# Sequence changes in a nanobody designed against ribosomal protein L18e

The target was the archaeal 50S ribosomal protein L18e: MKEKKENKNSKSAFWERAFSLLQKPRRSKKGMNLSRLSSITKEGDTVLVTDKLLGSGKMTHKLTIACDRFSASASALLKKAGCKVQSIAQLRKENPKGTGVMLVK

The starting binder was a 115-residue nanobody, numbered sequentially rather than by an antibody scheme: QVQLQESGGGLVQAGGSLRLSCAASGSISDFSYYTWYRQAPGKQREWVATMFSDDSTNYASSVEGRFTLSRDNAKNTVYLQMNSLKPEDTAVYYCNLRQDGDDYWGQGTQVTVSS

This is the structural model for those sequences.
């Protein structure tokens, strides 16, 4: 029997906020550089980034990062820093409730 | 490049039902997300529902239990069944399909719910 997971705890608040941010036009988004991401996170955090990750700056600790848009340099630098890089859909599959996930814009 | 066209909107009395369709010009089976948004006059566009490729679906709390998102890959069409409609459901409804950061949007279909 396949159990479908709905976002019951938040009344879809986490995913509502995430998809609200994801729908914004690309020209209104400036991108998230690695130094900014590093400055607002801690070792071991799981984050969902709704903007494009840019390969400028430096990541100083290990994260699990869900993002659908990376520059090629950002993806490479994050993996070299020991971060787990995955799609937003993959995060939803692994953590369907979004528990403990930091939503970063 | 996939083109999307919503249809099925219109004027309906409160308590009524409508089924929205989002017809795609190509295959929809490879997308990661199948999403409906809506925008009422003078308001920000708001999320309604998202289906993932494994058919799991999340709904905004304002529509849960009343709206059902589905898709038919053979017809390249995404649906939103809207039951027990309320005047606050009045909006332009947009279909959005997403694969690996690539967004595809329709032009929207107007839904008007009268009291």
């Amino acid at each position: 029997m396949k159990e479908k997971k709905e976002n019951k705890n938040s009344k879809s608040a986490f995913w509502e906020r995430a998809f609200s941010l994801l729908q914004k036009p690309r020209r209104s988004k400036k991108g998230m550089n690695l130094s900014r991401l590093s400055s607002i996170t801690k070792e071991g955090d799981t984050v969902l980034v709704t903007d494009k990750l840019l390969g400028s700056g430096k990541m100083t600790h290990k994260l699990t990062i869900a993002c659908d848009r990376f520059s090629a340099s950002a993806s490479a630098l994050l993996k070299k820093a020991g971060c787990k890089v995955q799609s937003i859909a993959q995060l939803r599959k692994e953590n369907p409730k979004g528990t403990g996930v930091m939503l970063v814009k | 490049q996939v083109q999307l066209q919503e249809s099925g909107g219109g004027l309906v009395q409160a308590g009524g039902s409508l089924r929205l369709s989002c017809a795609a010009s190509g295959s929809i089976s490879d997308f990661s997300y199948y999403t409906w948004y809506r925008q009422a006059p003078g308001k920000q566009r708001e999320w309604v529902a998202t289906m993932f490729s494994d058919d799991s679906t999340n709904y905004a709390s304002s529509v849960e239990g009343r709206f059902t998102l589905s898709r038919d890959n053979a017809k390249n069409t995404v649906y939103l069944q809207m039951n027990s409609l309320k005047p606050e459901d009045t909006a332009v409804y947009y279909c959005n399909l997403r694969q690996d950061g690539d967004d595809y949007w329709g032009q929207g279909t107007q839904v008007t719910v009268s009291s």

The site centred on a target helix bearing Glu16, Phe19, Leu22, Gln23 and Arg26. Beside it lay the target's loop residues Asp68 and Arg69, and a second helix with Ile88, Ala89 and Arg92. The nanobody met this surface with its three CDR loops and with framework residues Tyr37, Arg45, Trp47 and Trp105.

All structures and all effects of sequence changes were inferred by computation, not measured. Each design was compared with the parent sequence, meaning the best one up to that point.

1. We begin in the binder's CDR3 with p.Gly101Tyr. The glycine's backbone had formed a hydrogen bond with the target's Arg26. Predicted binding was about the same, and the parent sequence stayed. The tyrosine lay against target residues Asp68, Arg69 and Phe70 and hydrogen-bonded to the Phe70 backbone. These contacts may simply have offset the lost bond to Arg26.

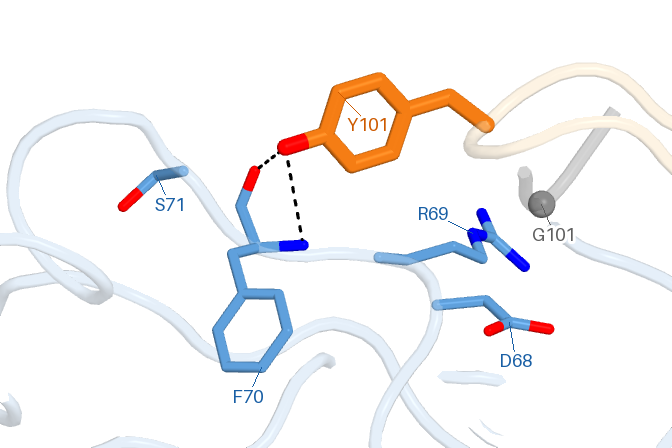
The p.Gly101Tyr change near Asp68, Arg69 and Phe70, with the old residue in gray, the new one in orange and target residues in blue. Only one of the repeated predictions is pictured each time, with dashes for its possible hydrogen bonds; the discussion ignores those that don't recur across predictions.

2. Also in CDR3, p.Arg98Leu replaced an arginine that touched the target's Leu22 and hydrogen-bonded to its backbone, while sitting near the like charge of target Arg69. Predicted binding became much weaker, and the change was dropped. No reliable placement of the binder emerged. Leucine's side chain cannot donate a hydrogen bond, so that bond probably mattered more than relief from charge repulsion.

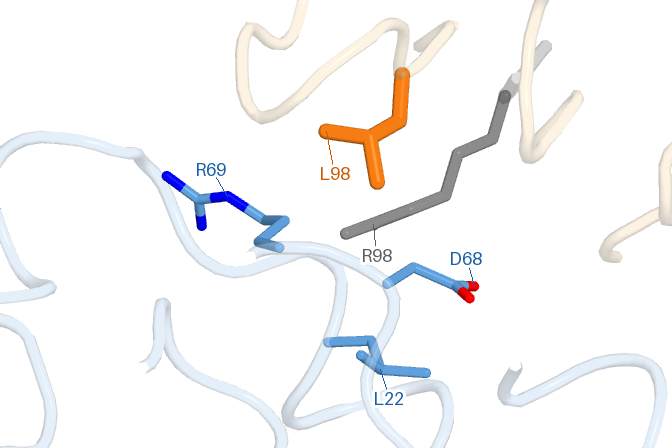
The p.Arg98Leu change with target residues Leu22, Asp68 and Arg69.

3. In CDR2, p.Asn58Trp exchanged a small amide, hydrogen-bonded to the target's Arg92, for the largest aromatic side chain. This design had far weaker predicted binding and was set aside. Its position on the target was uncertain. The rigid double ring may have been too bulky here, or badly shaped to replace the polar contact.

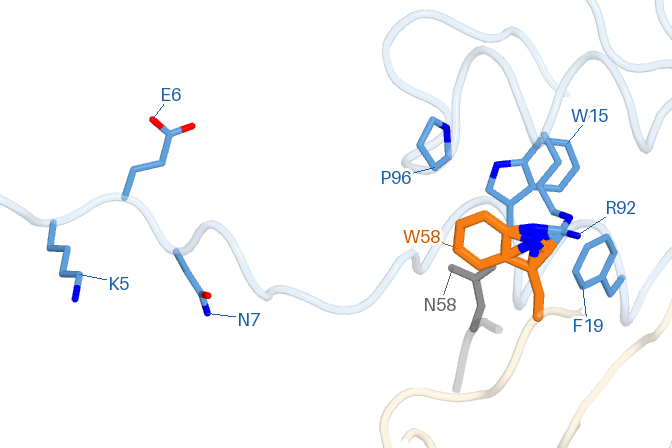
The p.Asn58Trp change with target residues including Trp15, Phe19, Arg92 and Pro96.

4. Next came p.Tyr33Glu in CDR1. The tyrosine had rested on the target's Phe19, Ile88 and Ala89 and shared a hydrogen bond with its Asp68. Much weaker binding was predicted, so the tyrosine stayed. The binder found no dependable orientation. A carboxylate would plausibly suit neither those nonpolar neighbours nor the negative charge of Asp68.

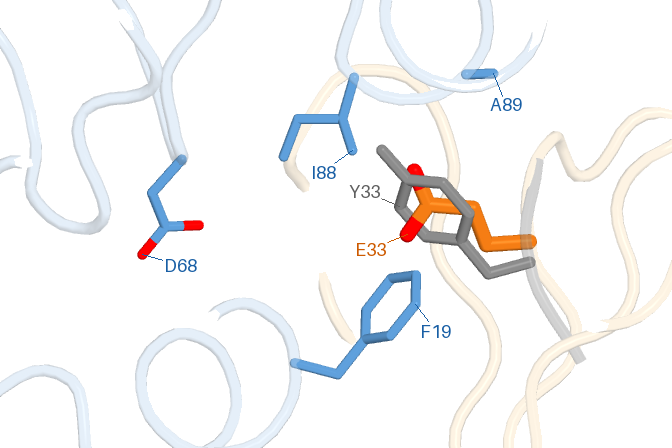
The p.Tyr33Glu change with target residues Phe19, Asp68, Ile88 and Ala89.

5. The change p.Asp54Ser removed a CDR2 charge that had no consistent contact with the target. Predicted binding was essentially unaltered, and the parent sequence was retained. Serine made no lasting contact either, which suggested that the position contributed little in this arrangement.

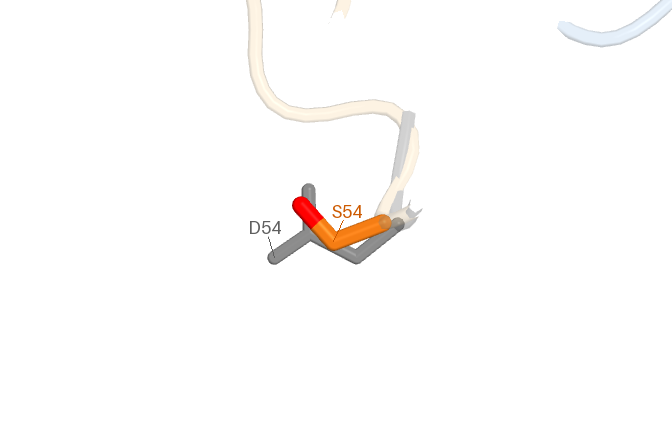
The p.Asp54Ser change, with the old binder laid onto the new pose and no target residue near enough to draw.

6. Nearby in CDR2, p.Phe52Ile replaced a ring that lay against the target's Phe19 and Arg92. The result was far weaker predicted binding, and phenylalanine was kept. The modelled complex was too uncertain to interpret. Isoleucine is also hydrophobic, so the missing feature was probably the flat aromatic face, which can pair with both another ring and an arginine.

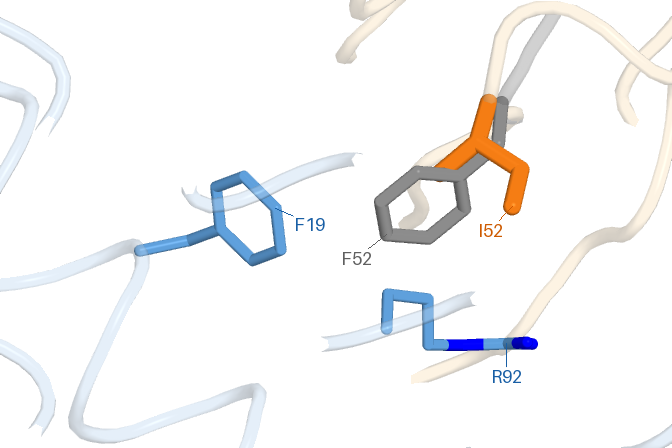
The p.Phe52Ile variant laid onto the earlier design's pose, with target residues Phe19 and Arg92.

7. With p.Asn58Tyr we return to the CDR2 asparagine that hydrogen-bonded to the target's Arg92. Predicted binding was stronger, and this design became the parent sequence. Tyrosine touched target residues Ser10, Trp15, Phe19 and Arg92 and hydrogen-bonded to the backbone of Pro96. Elsewhere, the binder's Asp54 gained a salt bridge with Arg92, while its Tyr33 lost contact with Ile88. A single ring tipped with a hydroxyl seemed to fill this space and reach a polar partner in a way tryptophan could not.

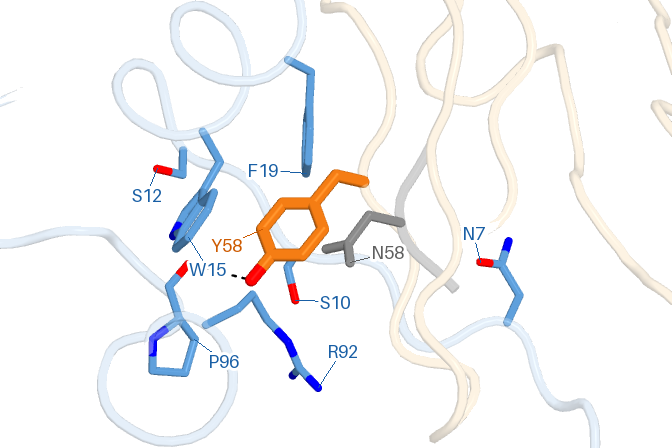
The p.Asn58Tyr change with target residues including Ser10, Trp15, Phe19, Arg92 and Pro96.

8. The change p.Thr50Ser took one methyl group from a CDR2 residue in contact with the target's Phe19. Binding was predicted to be much weaker, so threonine remained. No trustworthy pose was obtained. The methyl may have completed the close fit around Phe19, although one contact hardly explained so large an effect.

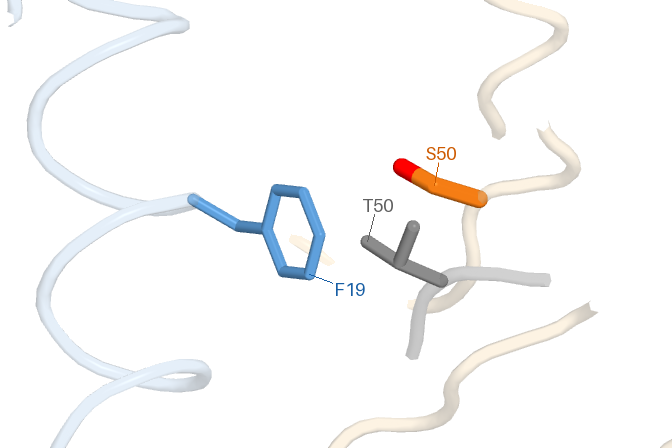
The p.Thr50Ser change with target residue Phe19.

9. In p.Asp54Lys, the charge was reversed on the CDR2 residue that now formed a salt bridge with the target's Arg92. Far weaker predicted binding ruled this design out. The binder had no well-defined placement. Lysine would have broken the ion pair and brought a positive charge toward the target's Arg92 and Lys93.

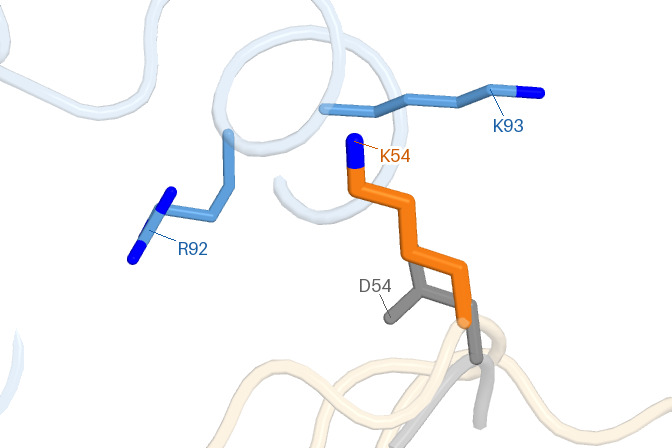
The p.Asp54Lys change with target residues Arg92 and Lys93.

10. Back in CDR3, p.Gly101Val replaced the glycine whose backbone bonded to the target's Arg26. Predicted binding was much weaker, and glycine stayed. The pose was unreliable. Because tyrosine had been tolerated in the earlier parent sequence, size alone was an unlikely cause. Valine branches right next to the backbone and may have restricted the loop's shape.

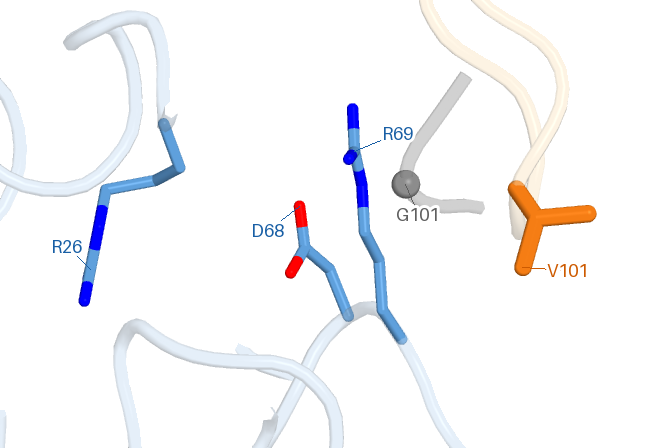
The p.Gly101Val change with target residues Arg26, Asp68 and Arg69.

11. The change p.Tyr58Ala cut a CDR2 side chain back to a methyl group. The tyrosine had contacted the target's Ser10, Trp15, Phe19 and Arg92 and the backbone of Pro96. The design was discarded, with far weaker predicted binding. It gave no convincing complex, presumably because alanine could neither fill the space nor supply the hydrogen bond.

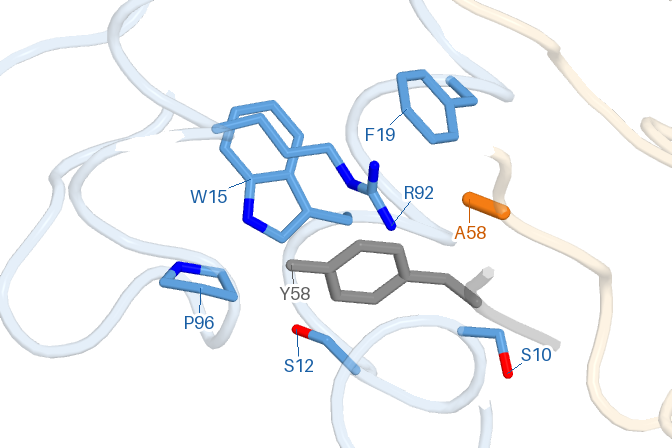
The p.Tyr58Ala change with target residues including Trp15, Phe19, Arg92 and Pro96.

12. With p.Asp54Glu, the binder's salt-bridge partner for target Arg92 kept its charge and grew by one carbon. Much weaker binding was predicted, and aspartate was retained. The binder could not be placed with confidence. Negative charge was apparently not enough, and the shorter reach of aspartate may have set the geometry of the pair or of the loop.

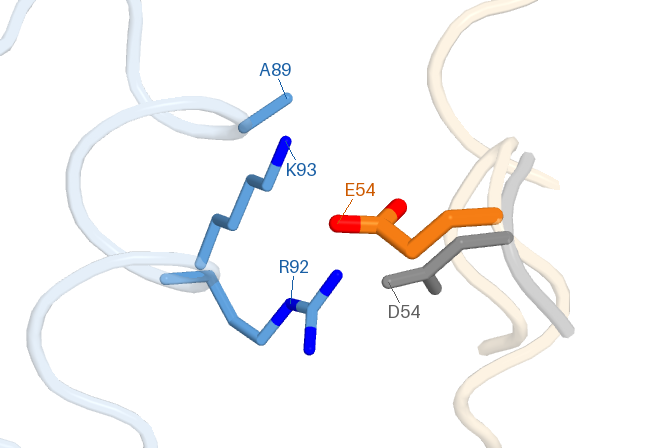
The p.Asp54Glu variant laid onto the earlier design's pose, with target residues Ala89, Arg92 and Lys93.

13. In CDR3, p.Asp100Pro replaced an aspartate that only grazed the target's Asp68 and Arg69. Stronger predicted binding made this the new parent sequence. Proline itself just brushed target residues Asp68 and Ser87, but the binder's neighbouring Gly101 gained a backbone-to-backbone hydrogen bond with Asp68. Proline may have held the loop in a suitable shape, and removing a negative charge near Asp68 could also have helped.

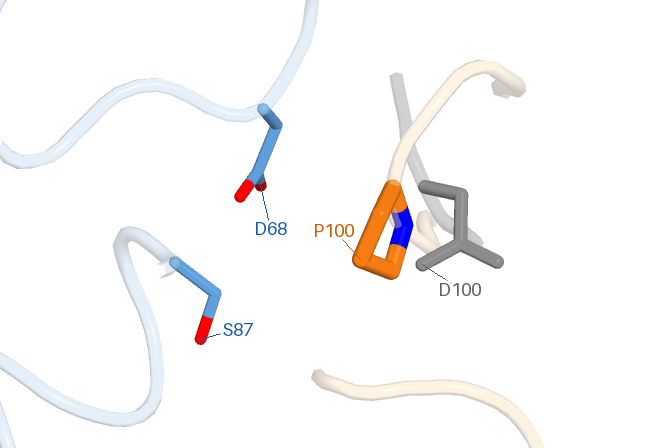
The p.Asp100Pro change with target residues Asp68 and Ser87.

14. The change p.Tyr58Asn restored the original CDR2 residue. By now the tyrosine touched the target's Ser10, Ser12, Trp15, Phe19 and Arg92 and bonded to the Pro96 backbone. Predicted binding was far weaker, so tyrosine stayed. Asparagine hydrogen-bonded to the target's Arg92 and Ser10 backbone, and the binder's Tyr33 gained contact with Phe19. However, the binder lost both its Asp54 salt bridge and a backbone bond between its Thr57 and target Ser10. The ring therefore seemed to support neighbouring CDR2 contacts as well as its own.

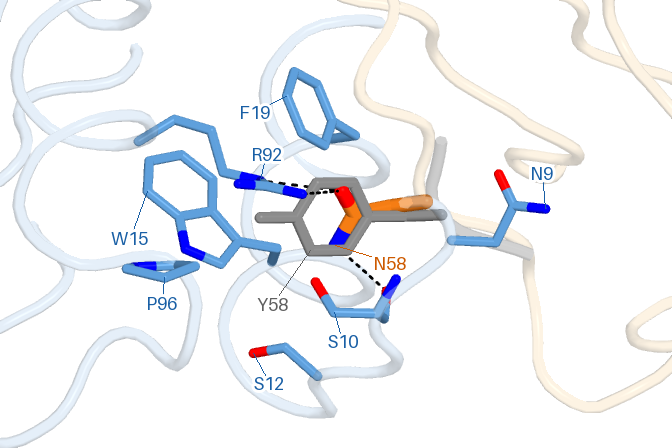
The p.Tyr58Asn change with target residues including Ser10, Trp15, Phe19, Arg92 and Pro96.

15. The change p.Ser56Tyr enlarged a CDR2 residue that hydrogen-bonded to the target's Arg92. This design showed stronger predicted binding and was carried forward as the parent sequence. The ring settled against target residues Ser10, Arg92 and Pro96, and the binder's framework Arg45 regained a hydrogen bond to the backbone of target Gln23. Broad contact around the arginine probably outweighed the small serine's single bond.

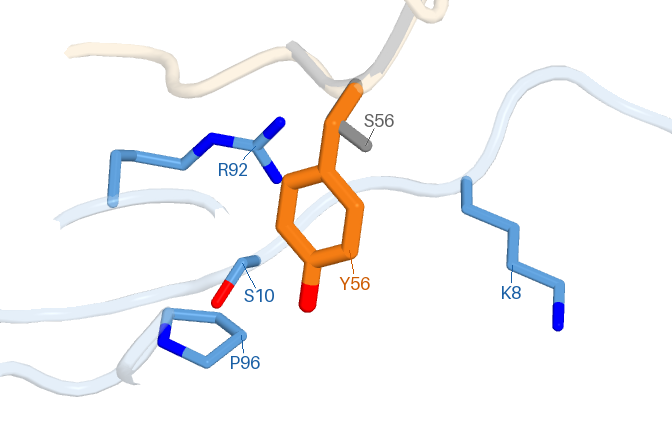
The p.Ser56Tyr change with target residues Lys8, Ser10, Arg92 and Pro96.

16. In p.Asp54Val, a branched nonpolar residue replaced the CDR2 aspartate paired with the target's Arg92. Predicted binding turned out much weaker, and the parent sequence stood. No credible pose was found. Like lysine and glutamate, valine presumably could not reproduce the short-range ion pair. Serine had been tolerated here, but was tried only before that pair formed.

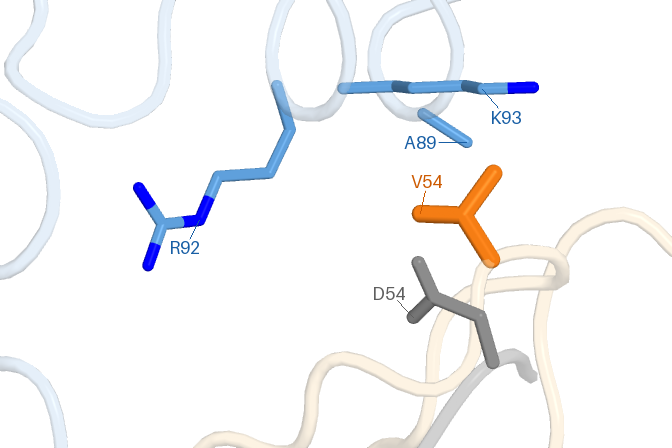
The p.Asp54Val change with target residues Ala89, Arg92 and Lys93.

The best design overall was design 15, carrying p.Ser56Tyr/p.Asn58Tyr/p.Asp100Pro. Its interface was modelled with confidence, and its predicted binding was far stronger than at the start.

Its sequence was: QVQLQESGGGLVQAGGSLRLSCAASGSISDFSYYTWYRQAPGKQREWVATMFSDDYTYYASSVEGRFTLSRDNAKNTVYLQMNSLKPEDTAVYYCNLRQPGDDYWGQGTQVTVSS

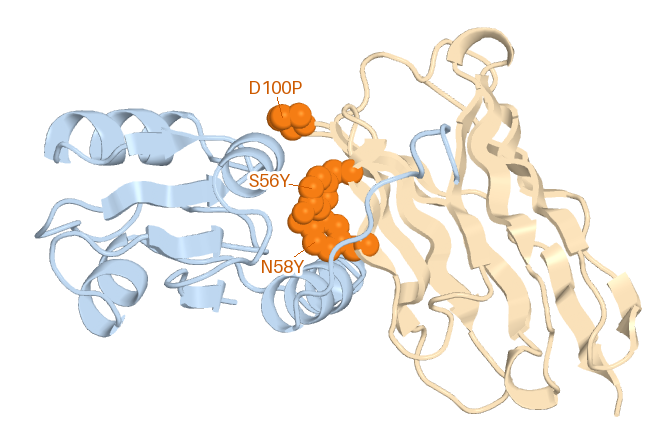
The whole final complex, with the target in pale blue, the binder in pale orange and side chains that differ from the start as orange spheres.

So what did this target want? Above all, the predictions favored close packing around its Phe19 and Arg92. On the binder, that meant threonine at 50, an aromatic ring at 52, tyrosines at 56 and 58, and a short aspartate at 54 to pair with Arg92. In CDR3, they favored Arg98 bonding to the backbone of target Leu22, and Pro100 with Gly101 against target Asp68.

Other final contacts were never tested by a change. The binder's Tyr37, Arg45, Trp47 and Trp105 covered the helix around target Glu16, Phe19 and Gln23. Its Asp103 paired with target Arg26, and its Tyr59 and Glu64 touched target Asn9 and Lys11.

The predictions argued against trimming position 50, removing the ring at 52, and using either small residues or tryptophan at 58. They also disfavored leucine at 98, valine at 101, and glutamate at 33, although Tyr33 was not among the final contacts. Once Asp54 had paired with the target's Arg92, they favored leaving it alone, since even glutamate gave much weaker predicted binding.